The target is the archaeal protein SAMN05216439_1321, or possibly one domain of it.

Target sequence: MISDKSGQYLVKLAGNAIRQYLETGEKIKKSEDYPIELDEKLGVFVTLNKNSNLRGCIGYAEPIMSAIEATIDVAIAAAVNDPRFPQVSLDELETLDLEVTVLTKPELIPVAHYNQYFDEIEIGRDGLIIQKGYSRGLLLPQVATENRFSVEDFLEHTCMKAGISTDSWMDESCDVYKFQGQIFK

Starting nanobody, numbered sequentially along the chain: QVQLVETGGGLVQPGGSLRLSCTASGFTPAFYLDNWVRQAPGKGLEWLSSITGFTGTTTYADSVKGRFTISRDNAKNTLYLQMNSLQPDDTAVYFCARMVFDYNYFTMGYWGQGTQVTVSS

Predicted structure:
């Protein structure tokens, strides 16, 4: 979990990164004065909304780069490289609501028997990652609430995203992780 | 049909260099992350490097930082790994992998079949 100060810094950074790119075609450079916890590698999503409707959303679910670097990259991509939407213009940017979601580090759910997942997973709180060998799938917490999933539905659909059979989560060779998202506006 | 194909492996002497290539085909436009991963004999997968598909941001494992360079030629749809100062413990099968991202979920990665690199005097 990151602090509110760090989250607000990322929201400002996302807006500045988009503006810089739209004005010059170049990525914004990191400032020298930012919360040090943002050097941590974290999953980050940037969401653009226009009049309460989705206008763009891109993210790295895997924590492969610092929260600073990830935010810059996905903010620009959400504005100009989301294939569902046309590129955002500078004038349009001023009408958008920006939202940054920072993912917590995934935690393996320790179970002796698969029926224990129903006690460990909370719909609306948790996102899921399911991994079996090379196969890996992820669903964000809001997917479960928006689709009115039970815990079993959530596990099954996350298996589907991993490209494995829907009952794979019952197998001892299958790892199930949970994580949360912190949303900053 | 999506496909990743690695080339450029082979036998090289210690201290030598190789450049691996990975050509992607059949992918629809998407936001993605390209990776190099290796597997030494009798060992698990080791992630080496990543590059983002749009902004070109690169990251490296500590074990290869300074010796390996990831790059991409978008016009040729080709990912590269320049490997310098190779040592016998760099001997492995090298894979490229593409992770494709979508709203609210993470799509399973796509993998090539791998190319063998052998570092031996």

Every structure and binding outcome here is computed, and none has been measured.

The first design, Phe54Tyr/Tyr105His, is predicted to weaken binding relative to the starting nanobody. Phe54, in CDR2, rests against the target's Val80 and Asn81, while Tyr105, in CDR3, only grazes its Leu138 and Leu139. An added hydroxyl at position 54 may be costly to bury beside valine, but the variant cannot be placed reliably, and either substitution could be responsible. The starting nanobody remains the incumbent, the best design so far and the parent of the next.

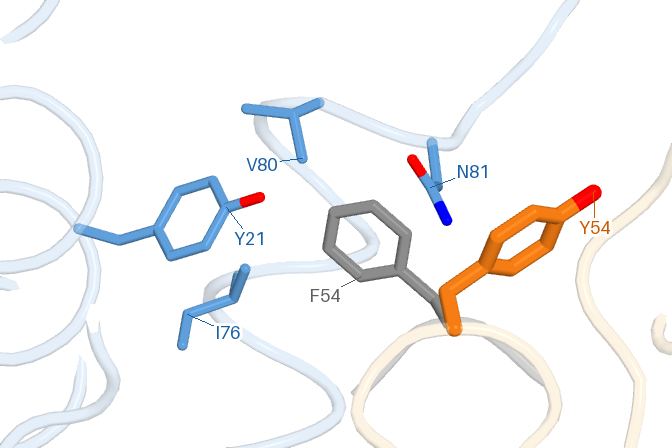
Phe54Tyr, with the old side chain in gray, the new in orange, and target Tyr21, Ile76, Val80 and Asn81 in blue. These views use one predicted model apiece and draw its polar contacts as dashes; only those that persist from model to model count as bonds in the text.

Thr52Leu/Phe106Tyr also underperforms in silico. Thr52 of CDR2 lies against target Tyr60, and Phe106 of CDR3 brushes target Leu138 and Lys161. Leucine might crowd the aromatic ring, or the new tyrosine might lack a partner for its hydroxyl. With no dependable model of the new complex, these possibilities cannot be separated.

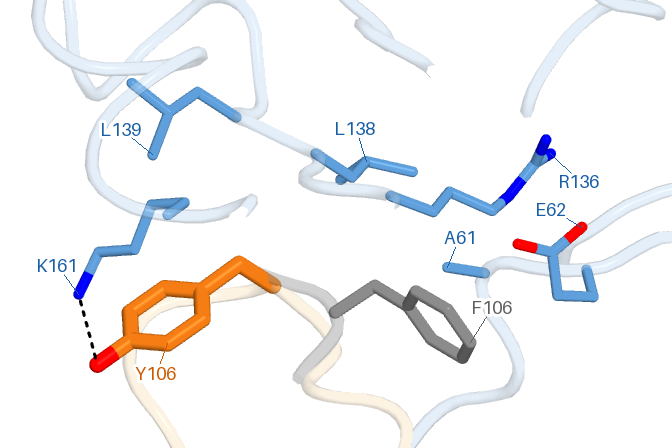
Phe106Tyr among target residues including Arg136, Leu138 and Lys161.

With Phe106Asp alone, predicted affinity decreases. Aspartate could in principle pair with target Lys161, but no convincing bound arrangement emerges. Although the phenyl ring's contacts are light, the nonpolar surface of target Leu138 probably suits it better than a carboxylate, which is costly to strip of water.

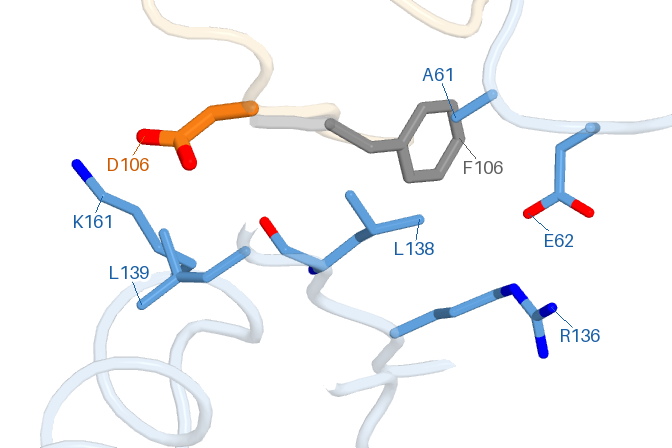
Phe106Asp laid onto the earlier design's pose, near target Leu138 and Lys161.

Asn104Asp/Thr107Arg is less likely to bind, by the model, and is discarded. In the incumbent's CDR3, Asn104 has no consistent partner and Thr107 just reaches target Arg136. Repulsion between two arginines is a plausible cause, although the variant's placement is uncertain and the new charge at position 104 may also matter.

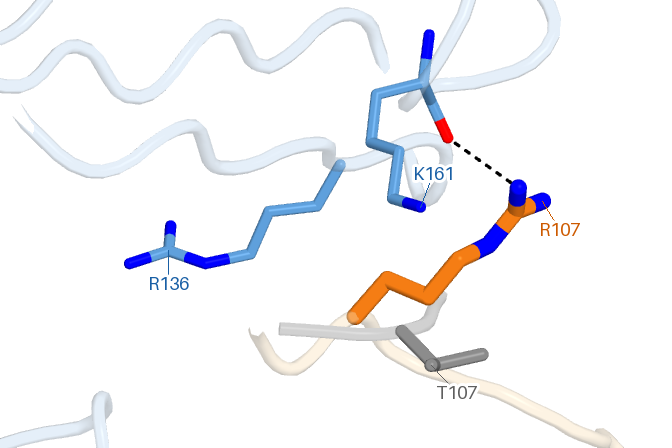
Thr107Arg with target Arg136 and Lys161.

Pro29Arg/Tyr105Gly is predicted to strengthen binding. Position 29, in CDR1, makes no persistent contact as either proline or arginine. Where Tyr105 skimmed target Leu138 and Leu139, glycine lightly meets target Phe45, Ala61, Leu138, Leu140 and Lys161. Removing the ring may let CDR3 bend closer to the surface, though such faint contacts cannot establish which substitution helps. Both are carried forward in the new incumbent.

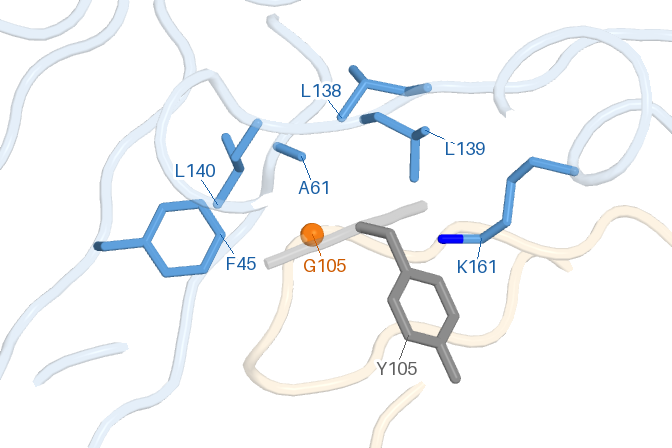
Tyr105Gly amid target residues including Phe45, Ala61, Leu138 and Lys161.

Predicted affinity decreases sharply with Phe54Asp/Thr107Val. The incumbent's Phe54 covers a largely nonpolar helical patch formed by target Ile76, Ala77, Val80 and Asn81, whereas Thr107 makes only glancing contact with target Ala61, Glu62 and Lys161. The variant has no well-defined position on the target. Putting a charge against the nonpolar patch is the more obvious chemical liability.

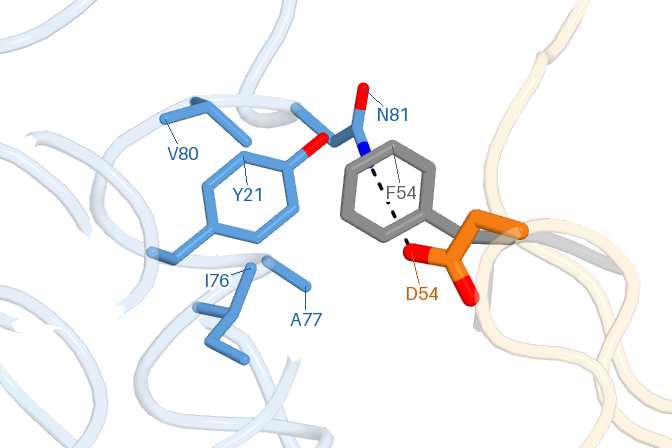
Phe54Asp facing target Tyr21, Ile76, Ala77, Val80 and Asn81.

Thr107Val by itself is expected to hurt binding, though less severely. Valine keeps threonine's branched shape but replaces its hydroxyl with a methyl group, perhaps a poorer neighbor for target Glu62 and Lys161. No trustworthy pose is available to confirm this. The comparison does suggest that Phe54Asp accounts for the additional loss in the preceding design.

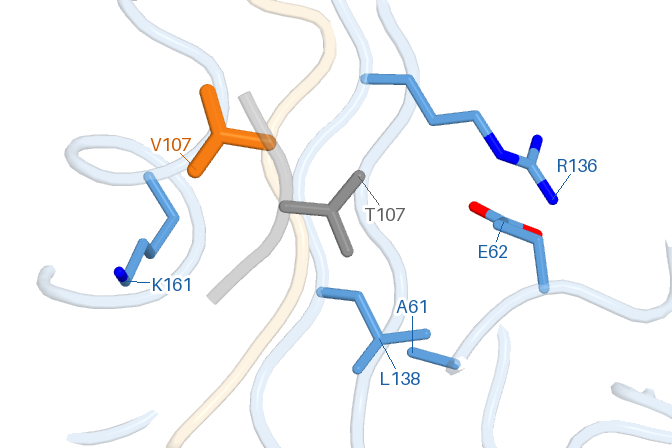
Thr107Val beside target residues including Ala61, Glu62 and Lys161.

The design carrying Phe31Val/Asp102Tyr underperforms the incumbent in silico. Phe31, in CDR1, nestles against target Ile58, Tyr60 and Ala77, bridging a strand and a helix, while Asp102 of CDR3 scarcely reaches target Phe45. Valine is probably too short to form the same bridge. The bulky new tyrosine could also interfere, and the model leaves the variant's orientation unresolved.

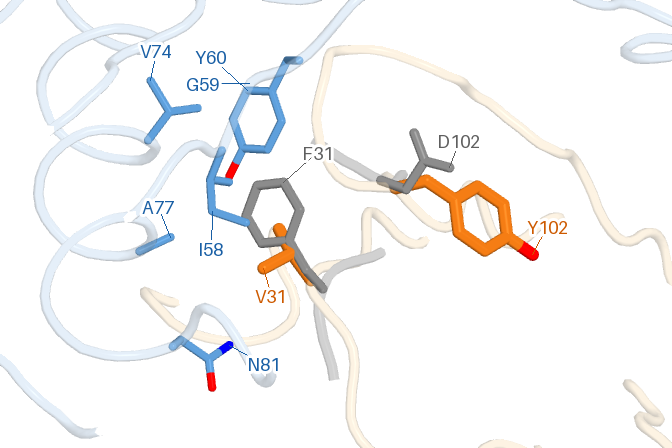
Phe31Val/Asp102Tyr with target residues including Ile58, Tyr60, Val74 and Ala77.

Gly53Gln makes the nanobody more likely to bind, by the model. Glycine at this CDR2 position has no stable contact, but glutamine forms a hydrogen bond through its backbone to target Asp73, and the nanobody shifts. Arg29, previously idle, now hydrogen-bonds to the backbone of target Val80, Asp82 and Phe85, a role suited to a guanidinium group with several donors. In exchange, the nanobody's Leu33, Leu45 and Thr52 lose their packing against target Ile64, Tyr134 and Tyr60, respectively.

Since the new bond at position 53 uses the main chain, the benefit may be indirect: replacing flexible glycine could favor a loop shape that seats the nanobody differently. This design becomes the incumbent.

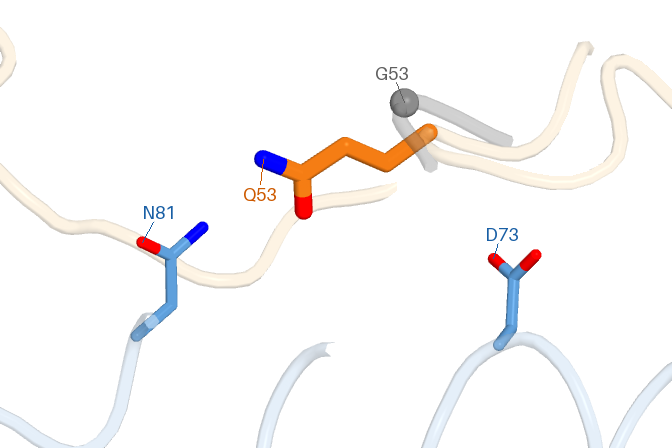
Gly53Gln near target Asp73 and Asn81, with the old binder laid onto the new pose.

Thr52Ser is predicted to weaken binding greatly. Thr52 now leans on target Met65, whereas serine, lacking the methyl group, hydrogen-bonds to target Asp73 instead. The nanobody moves again, gaining contacts from Leu33, Thr55 and Thr57 to target Ile64, Asp73 and Lys27, respectively. However, Arg29 loses its bonds to target Asp82 and Phe85, and Phe31 parts from target Asp73. A small nonpolar contact thus appears to support an orientation worth more than the replacement interactions.

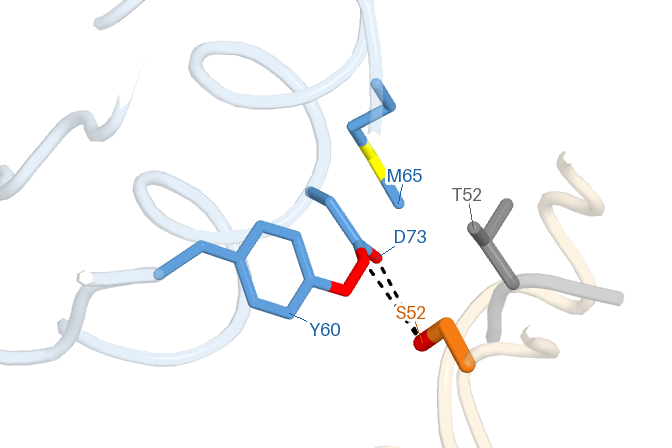
Thr52Ser with target Tyr60, Met65 and Asp73.

Thr52Ser/Phe101Pro likewise underperforms by a wide margin in silico. Besides the threonine that meets target Met65, it removes a CDR3 ring lying against target Tyr60, and no credible complex results. Proline offers no aromatic face and constrains the backbone, but its own cost is unclear because Thr52Ser is already so damaging alone.

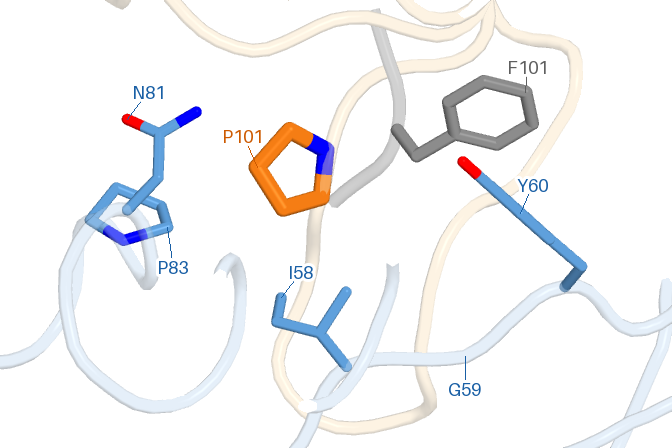
Phe101Pro near target residues including Ile58, Gly59 and Tyr60.

By the model, Tyr32Thr/Thr52Lys is far less likely to bind. Tyr32 of CDR1 has only marginal contact with target Tyr60, so suspicion falls on the long, charged lysine replacing a compact residue against target Met65. That reading fits the other results at position 52, but the variant's geometry is uncertain and Tyr32 could help shape its loop.

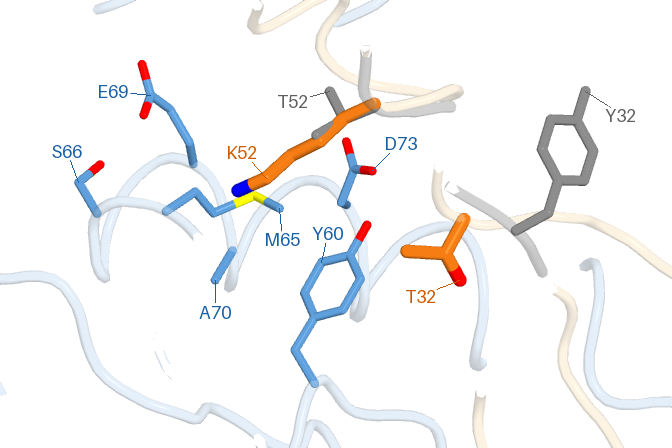
Tyr32Thr/Thr52Lys laid onto the earlier design's pose, with target residues including Tyr60, Met65, Glu69 and Asp73.

Gln53Glu/Phe106Asp is expected to hurt binding severely. The backbone of Gln53 bonds to target Asp73, so glutamate could bring two negative charges together. Phe106, here just within reach of target Lys161, receives a substitution that was already unfavorable in the starting nanobody. Both may contribute, and the model settles on no clear binding mode.

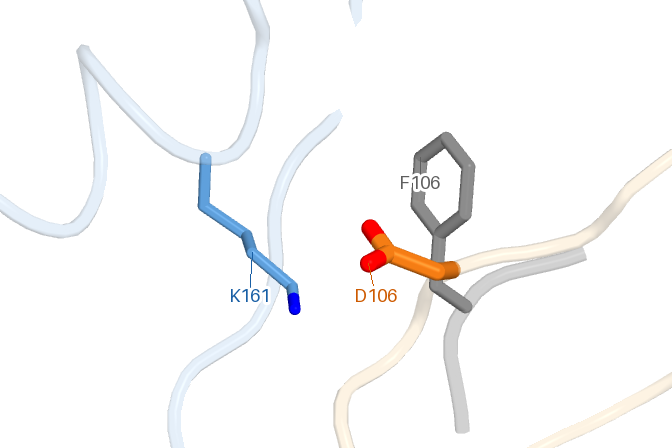
Phe106Asp laid onto the earlier design's pose, beside target Lys161.

With Ala30Val/Thr107Tyr, predicted affinity increases. Valine preserves the backbone hydrogen bond from CDR1 position 30 to target Asn81. Thr107 has no lasting contact in the incumbent, whereas tyrosine bonds through its backbone to target Arg136, and elsewhere Phe54 gains packing against target Val80. The larger side chains may act by adjusting the loops, though neither is tested alone. Both pass into the new incumbent.

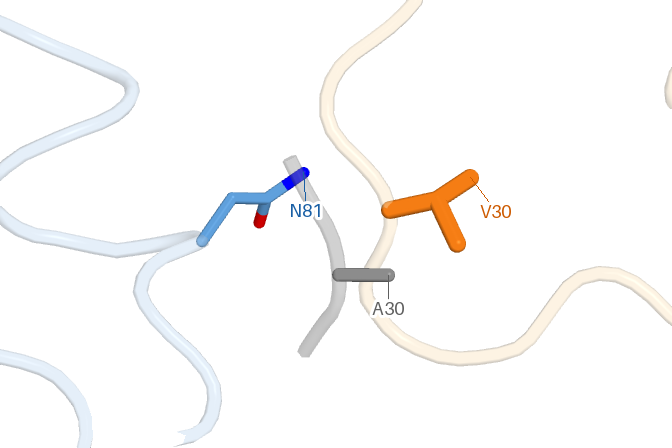
Ala30Val next to target Asn81.

Gly105Leu/Phe106Tyr brings a large decrease in predicted affinity. The incumbent's Gly105 forms a main-chain hydrogen bond with the backbone of target Ala61, and Phe106 sits among target Ala61, Ile129, Arg136 and Leu138. Leucine loses that bond and merely grazes target Leu139 and Lys161, while tyrosine lies against target Gly137 and Lys161 instead. Leu33 regains target Ile64, but the backbone of Phe54 loses its bond to target Asp73. Added bulk at 105, the hydroxyl at 106, or both may prevent CDR3 from seating closely, and neither substitution is kept.

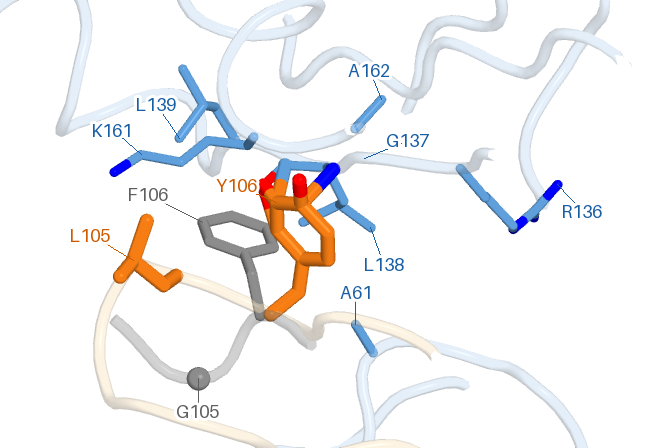
Gly105Leu/Phe106Tyr, with the old binder laid onto the new pose, among target residues including Ala61, Gly137, Leu138 and Lys161.

The best design overall is Pro29Arg/Ala30Val/Gly53Gln/Tyr105Gly/Thr107Tyr. It far outperforms the starting nanobody in silico, and its interface is predicted with moderate confidence.

Final sequence: QVQLVETGGGLVQPGGSLRLSCTASGFTRVFYLDNWVRQAPGKGLEWLSSITQFTGTTTYADSVKGRFTISRDNAKNTLYLQMNSLQPDDTAVYFCARMVFDYNGFYMGYWGQGTQVTVSS

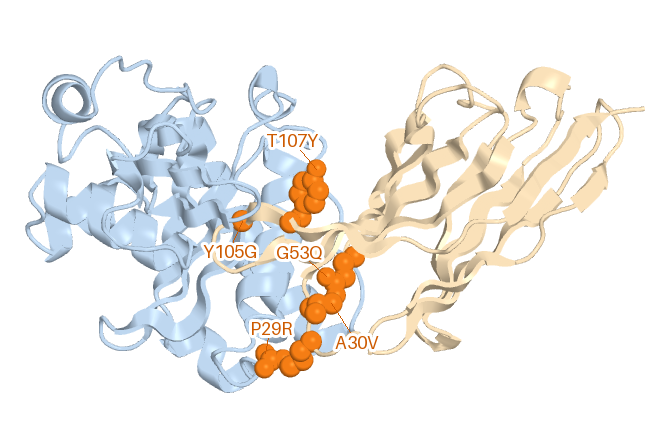
The whole final complex, with the target in pale blue, the binder in pale orange, and side chains that differ from the start as orange spheres.

For this target, the predictions favor aromatic side chains on its nonpolar patches. The binder's Phe31 spans target Ile58, Tyr60, Val74 and Ala77, and Phe54 covers target Tyr21 and the helix from Asp73 to Val80. In CDR3, Phe101 meets target Tyr60 and Ile64, Tyr103 lies against target Arg84, and Phe106 reaches target Ile129 and Leu138. Compact threonine is preferred at position 52, against target Met65.

Much of the modelled polar recognition involves backbone. Arg29 bonds to the target's main chain at Val80, Asp82 and Phe85, and Asn104 does so at Arg136 and Leu138. The binder's Val30, Gly105 and Tyr107 bond through their own backbones and, like Gln53, may matter chiefly for loop shape. The predictions argue against aspartate at 54 or 106, serine at 52 and valine at 107. More tentatively, since the evidence comes from paired substitutions, they also discourage shrinking Phe31, enlarging Thr52 or Gly105, and placing an acid at position 53.